User: What chemical problem does this site on the DUF6275 family protein from Levilactobacillus pose for a minibinder?

Model: The site mixes greasy side chains with charged ones and exposed loop backbone. A binder has to cover the nonpolar patches without stranding polar groups that would otherwise bond to water. All structures and binding effects here are computed predictions, not laboratory measurements.

User: The target sequence is: MDSENFINLCRQNLVDLCNRKMDSIGGKADFKGSDFYVVWSSKTLQNNKAMMSTDVVAGLYFELTYSGDTKSMYVDVYERRENVCFKE

The starting 93-residue binder is: MSSSKKLSKKELIKLLKKIAVEVLKEFDFSEEIRKKVEEIWENKGDKIIDEIFDKNEKKLKKILEGDYSYEEKKEIVGKMVGLVLFTLLSTPD

Folding the sequences together gives this model.
Amino acid sequence: MDSENFINLCRQNLVDLCNRKMDSIGGKADFKGSDFYVVWSSKTLQNNKAMMSTDVVAGLYFELTYSGDTKSMYVDVYERRENVCFKE
Amino acid sequence: MSSSKKLSKKELIKLLKKIAVEVLKEFDFSEEIRKKVEEIWENKGDKIIDEIFDKNEKKLKKILEGDYSYEEKKEIVGKMVGLVLFTLLSTPD
């Protein structure tokens, strides 16, 4: 998939995911594509991958993998366990 | 009430908690989920608010002190608290 279309699909899939999760607990927040930003993205042949995060809550990351063969998007959700600072 | 002026850290946390409580009352929890949320809030609510504030201090200061409507503040706080509660409700014991 072309990279711009892939990122737009990622944003839509994350909106759907987060809104479904809110609905599942009775929440009433309405997530939008602008709530998510790209950390990195790549394309290898007919597959695309991106890591996205959200400005809504720190430490939440989404790894999205698109398979061109099956036209499927997979989303792995990660939470940061630890954040350590080393100063020079 | 609009918070369009500079606030201390304690005042910001207090306002964040106030808005969070108001937003949670507006959520349409099932009775089972409501009981779980009330228990979480009673036991960990202050810690949850402190953690949300500490992780998002710059953004929250801008929003809570800024020229945003109360509804806009509720929307942002609702997203933050909703995601945190979803995570806690989904975590295995």

What does the binder substitution F27M do?

Model: Phe27, in a binder loop, rests against the target's Met22, Gly27 and Lys28. The mutant ranks worse than the parent sequence, the best design so far, and is dropped. No reliable bound structure emerges, but a flexible methionine may cover this surface less well than a flat ring.

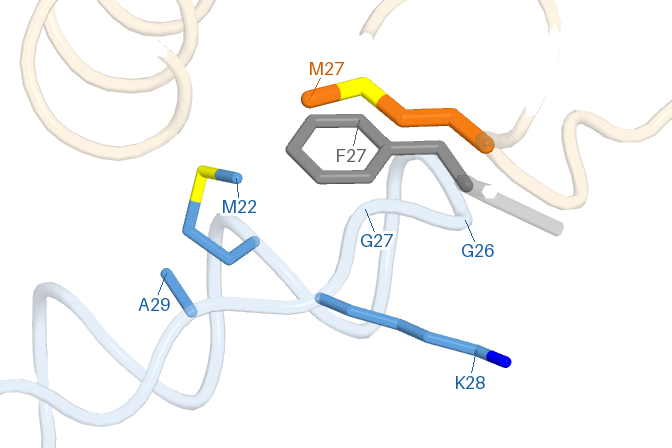
F27M near target Met22, Gly27 and Lys28, with the old side chain gray, the new one orange and target residues blue. In every panel, a dashed line is a polar contact in that particular model; only those that persist from model to model count as bonds in the text.

User: What about D28P, next door?

Model: The backbone of binder Asp28 hydrogen-bonds to that of target Gly26. Proline is predicted to diminish binding, so Asp28 stays. The mutant's placement is uncertain; proline lacks an amide hydrogen and restricts the backbone, either of which could upset that pairing.

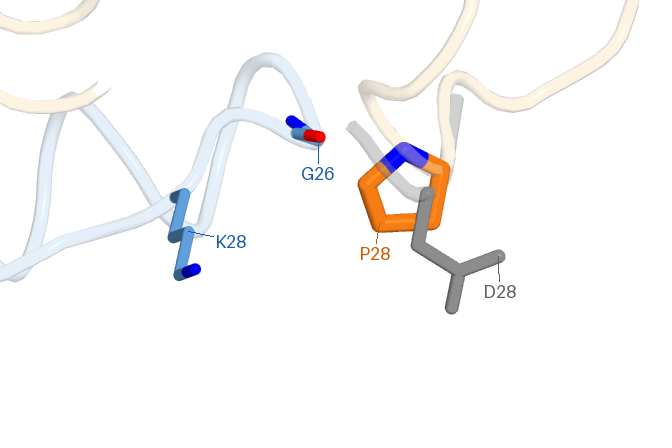
D28P with target Gly26 and Lys28.

User: And K55M?

Model: Lys55, in the binder's second helix, lies against target Ala58. The substitution is predicted to be harmless but brings no gain, and is not kept. Methionine makes the same contact, suggesting that the charge matters little.

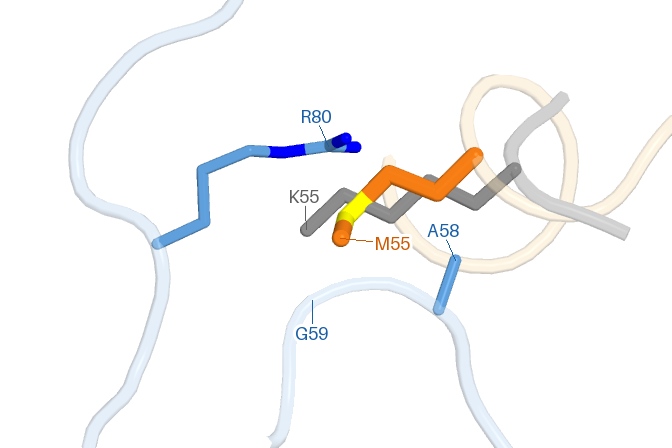
K55M with target Ala58, Gly59 and Arg80.

User: How does L89F fare?

Model: Leu89, in the binder's third helix, touches target Ile25. This mutant ranks about level with the parent sequence, which stands. The ring only grazes target Lys21 and Ile25, while binder Thr87 gains contact with target Leu60, so loss and gain may cancel.

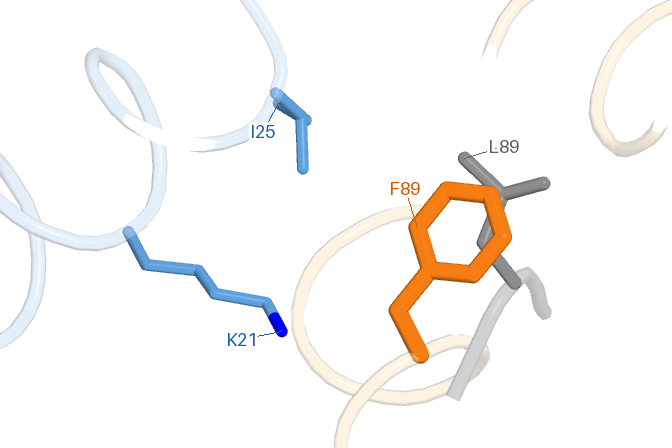
L89F with target Lys21 and Ile25.

User: What happens with F86L?

Model: Phe86, on the same binder helix, meets Lys21 and Ile25 of a target helix. Leucine is predicted to boost binding, and this mutant becomes the parent sequence. Leu86 keeps those partners and adds target Met22, perhaps because a smaller, branched side chain nestles better against the helix. Meanwhile, binder Phe27 loses Met22, and binder Lys79 loses a hydrogen bond to the backbone of target Asp30.

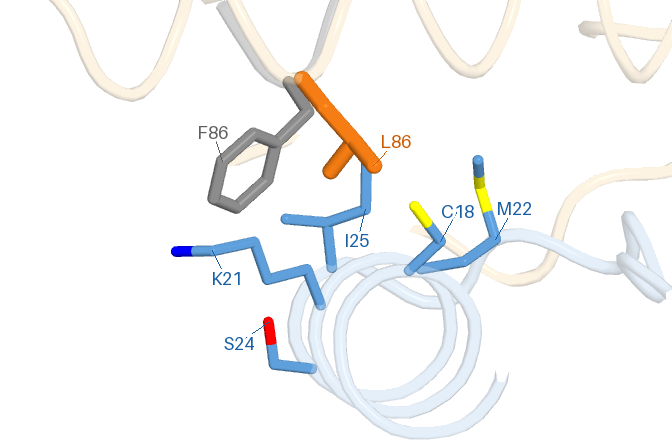
F86L with target Cys18, Lys21, Met22 and Ile25.

User: What does F27Y do?

Model: Binder Phe27 now leans on target Gly27 and Lys28. The ranking hardly moves, so the parent sequence is unchanged. Tyrosine holds those contacts and also reaches target Met22; retaining the ring probably preserves the fit.

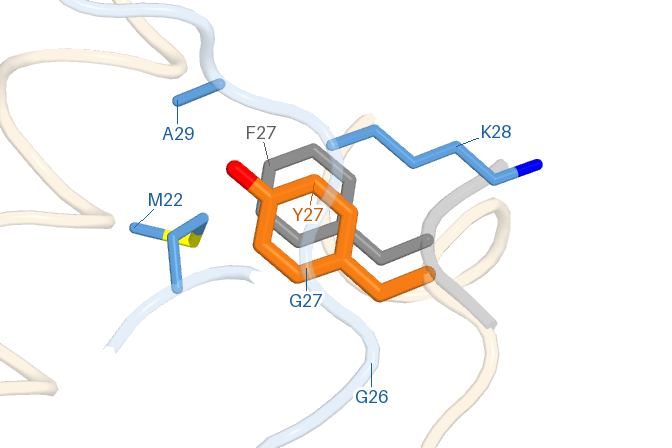
F27Y with target Met22, Gly27 and Lys28.

User: And F27L?

Model: This replaces the same ring over target Gly27 and Lys28. It ranks far worse and is discarded, with no dependable model of the complex. Taken with methionine and tyrosine, it suggests that greasiness is not enough here: glycine leaves the backbone exposed, and an aromatic face can lie flat on it.

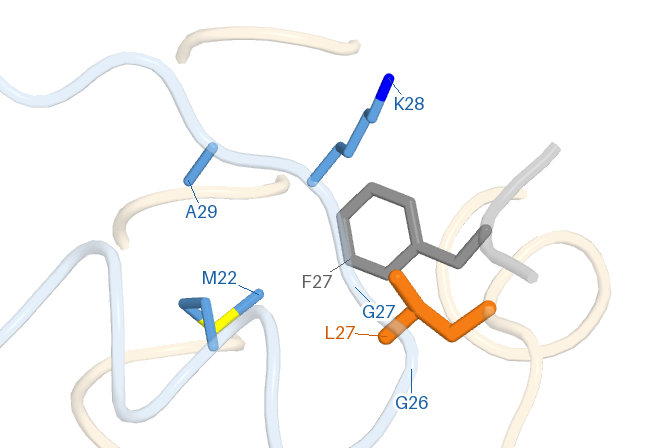
F27L with target Met22, Gly27 and Lys28.

User: What about K79L?

Model: Lys79, in the binder's third helix, lies along target Phe31 and Val56 and forms a salt bridge with target Asp35. Leucine is expected to hurt badly, so lysine remains. The mutant cannot be placed with confidence. A likely reason is that leucine offers nonpolar surface but no charge to pair with Asp35.

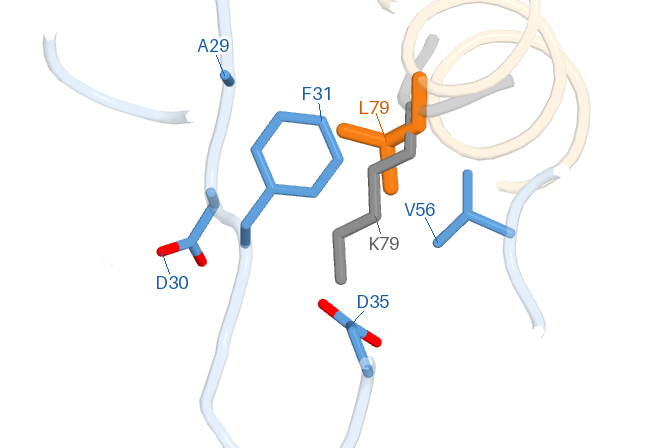
K79L with target Phe31, Asp35 and Val56.

User: How does W41I turn out?

Model: Trp41, in the binder's second helix, has no consistent contact with the target. The substitution is predicted to be helpful and is carried forward. Isoleucine makes no lasting contact either, but binder Phe27 regains target Met22. Altered packing within the binder might reposition that loop, though the contacts do not establish a cause.

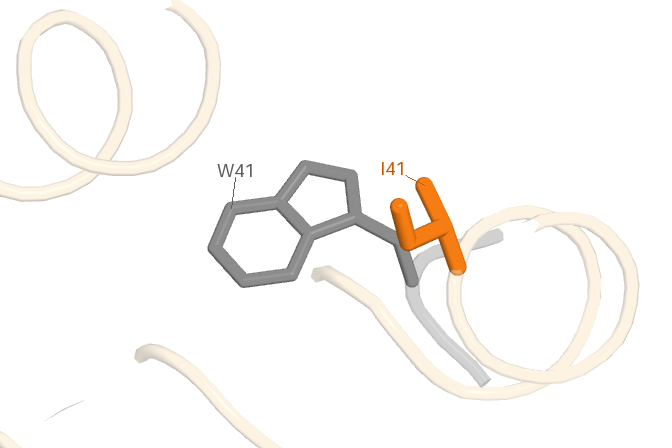
W41I, with no target residue close enough to be drawn.

User: What if L86F restores the original residue?

Model: Binder Leu86 sits against target Lys21, Met22 and Ile25. The reversal ranks worse, and Leu86 stays. Phenylalanine retains only Lys21, although binder Lys79 picks up target Ala29. Both directions of the swap suggest that leucine fits this helix better.

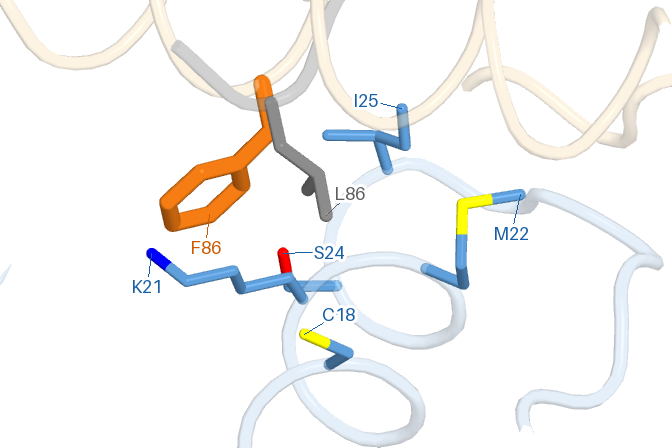
L86F with target Lys21, Met22 and Ile25.

User: And F27Y in the current parent sequence?

Model: With Ile41 present, binder Phe27 covers target Met22, Gly27 and Lys28. Here tyrosine is expected to help, and it is adopted. Its partners are the same, but binder Asp28 gains a salt bridge to target Lys28 and binder Leu85 reaches target Ile25, while binder Met80 loses target Val56. Since F27Y was neutral before W41I, its benefit seems to depend on the surrounding sequence, perhaps through a shift in how the binder sits.

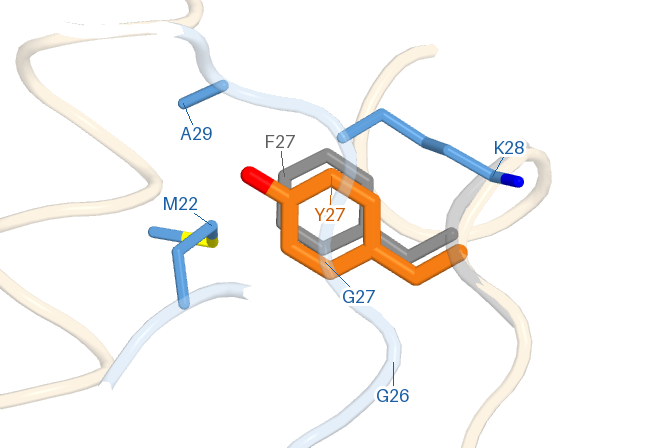
F27Y in the Ile41 background, with target Met22, Gly27 and Lys28.

User: What does K55N do?

Model: Binder Lys55 by now only brushes target Ala58 and Arg80. Asparagine is predicted to be harmless, with no advantage, and is left out. It hydrogen-bonds to Arg80, but such a bond may do little more than replace one to water.

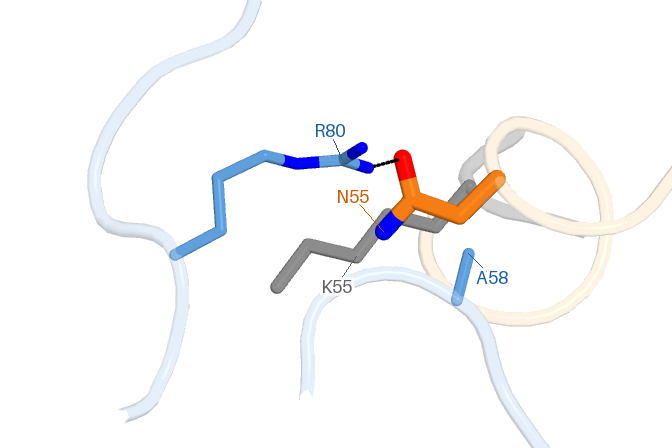
K55N with target Ala58 and Arg80.

User: What about K59F?

Model: Lys59, in the binder's second helix, hydrogen-bonds to the backbone of target Asp55. The mutant ranks much the same, so Lys59 is retained. Phenylalanine rests on target Asp55 and Val56, and binder Met80 recovers Val56. The added packing plausibly offsets the lost bond.

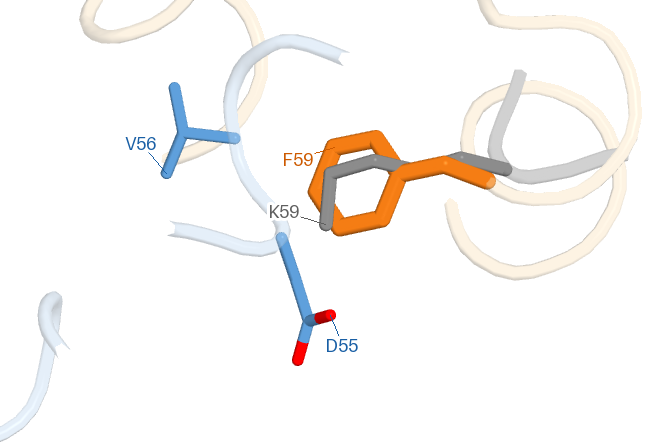
K59F with target Asp55 and Val56.

User: How do Y27N, F29L and V84F fare together?

Model: Binder Tyr27 covers target Met22, Gly27 and Lys28, binder Phe29 touches target Ile25, and binder Val84 skims target Val57. The combination is predicted to be very harmful and is rejected. No trustworthy complex results. Losing the ring at position 27 fits the earlier pattern, but no single substitution can be blamed.

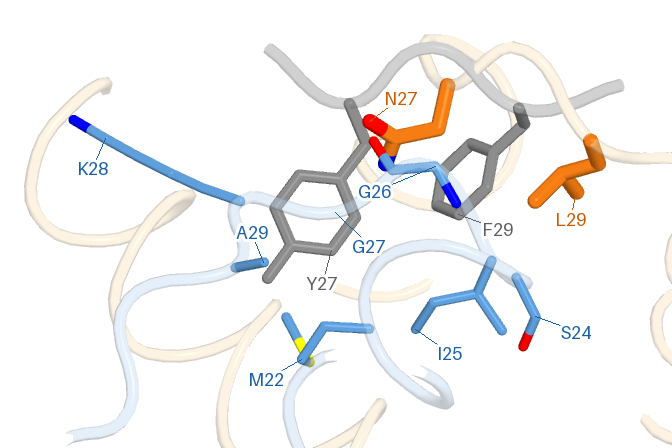
Y27N and F29L with target Met22, Ile25, Gly27 and Lys28.

User: And Y27I, I33L and K79M?

Model: Binder Tyr27 has those same partners, and binder Ile33 meets target Ile25. Binder Lys79 lies along target Phe31 and Val56, pairs with Asp35 and again bonds to the Asp30 backbone. The set is predicted to diminish binding sharply, leaving the parent sequence in place. The bound arrangement is unresolved. Removing the ring and the charge could each contribute, and the effect of I33L cannot be separated.

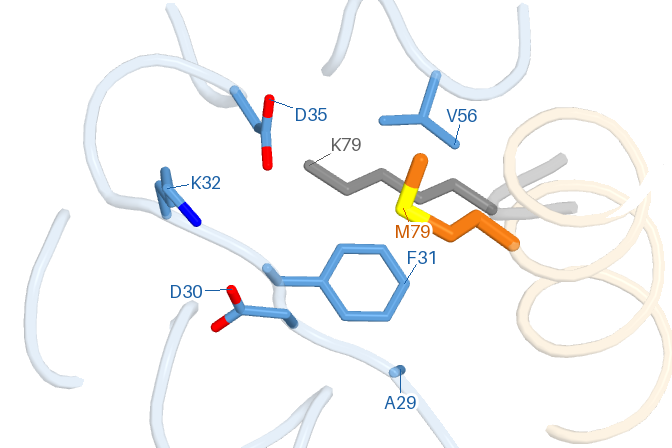
K79M with target Asp30, Phe31, Asp35 and Val56.

User: What happens with T87N?

Model: Thr87, in the binder's third helix, makes only glancing contact with target Glu79. Asparagine is expected neither to help nor to hurt, and is not taken up. It hydrogen-bonds to Glu79, but stripping water from the carboxylate may cost as much as the bond returns.

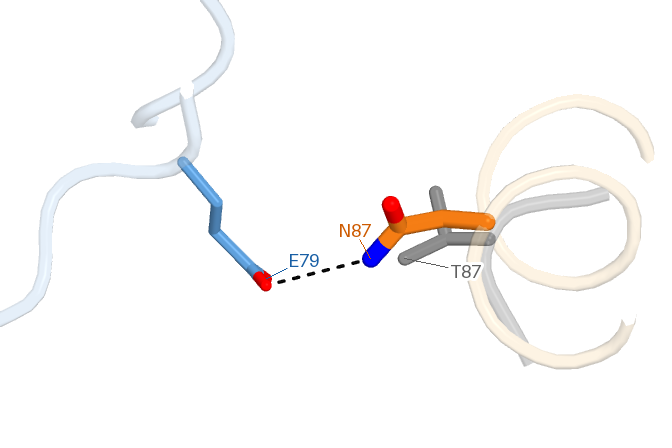
T87N with target Glu79.

User: What about L7M, Y68L and T87V together?

Model: The binder's loop residues Leu7 and Tyr68 have no steady partners on the target, and its Thr87 grazes target Glu79. This mutant ranks better and becomes the parent sequence. Met7 and Leu68 still lack steady contacts, while Val87 settles against target Leu60 and binder Asn56 gains target Val57. Trading a hydroxyl for a methyl should suit a leucine neighbor, but the credit belongs to the set as a whole.

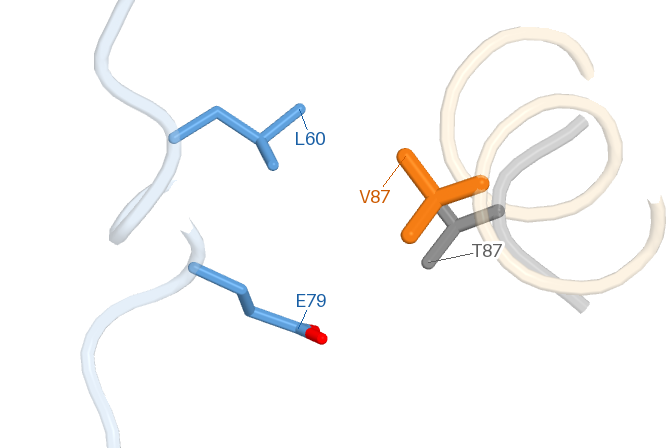
T87V with target Leu60 and Glu79.

User: Which design is best overall?

Model: That last mutant, which carries L7M, F27Y, W41I, Y68L, F86L and T87V. It ranks far better than the starting binder, and its interface is predicted with confidence.

Its sequence is: MSSSKKMSKKELIKLLKKIAVEVLKEYDFSEEIRKKVEEIIENKGDKIIDEIFDKNEKKLKKILEGDLSYEEKKEIVGKMVGLVLLVLLSTPD

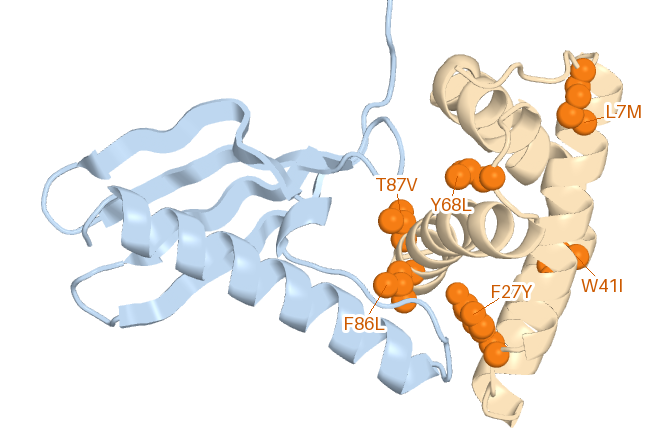
The whole final complex, with the target pale blue, the binder pale orange and side chains that differ from the start as orange spheres.

User: So what does this target want from a binder?

Model: The predictions favor an aromatic ring at binder position 27, over target Met22, Gly27 and Lys28, with tyrosine preferred once Ile41 is present. Beside it, binder Asp28 supplies a backbone bond to target Gly26 and a salt bridge to target Lys28. At binder position 79 they favor lysine, whose chain lies on target Phe31 and Val56 while its charge meets Asp35. At position 86, leucine suits the target helix better than phenylalanine.

Nonpolar side chains fill out the modelled interface, although most are not tested individually. Binder Phe29, Ile33, Leu85 and Leu89 surround target Ile25, and binder Met80, Leu83 and Val87 cover the patch formed by target Val56, Val57 and Leu60.

The predictions argue against losing the ring at binder position 27, placing proline at 28 or removing the charge at 79. Positions 55 and 59 tolerate the changes tried, and new hydrogen bonds to target Arg80 or Glu79 bring no predicted gain in binding.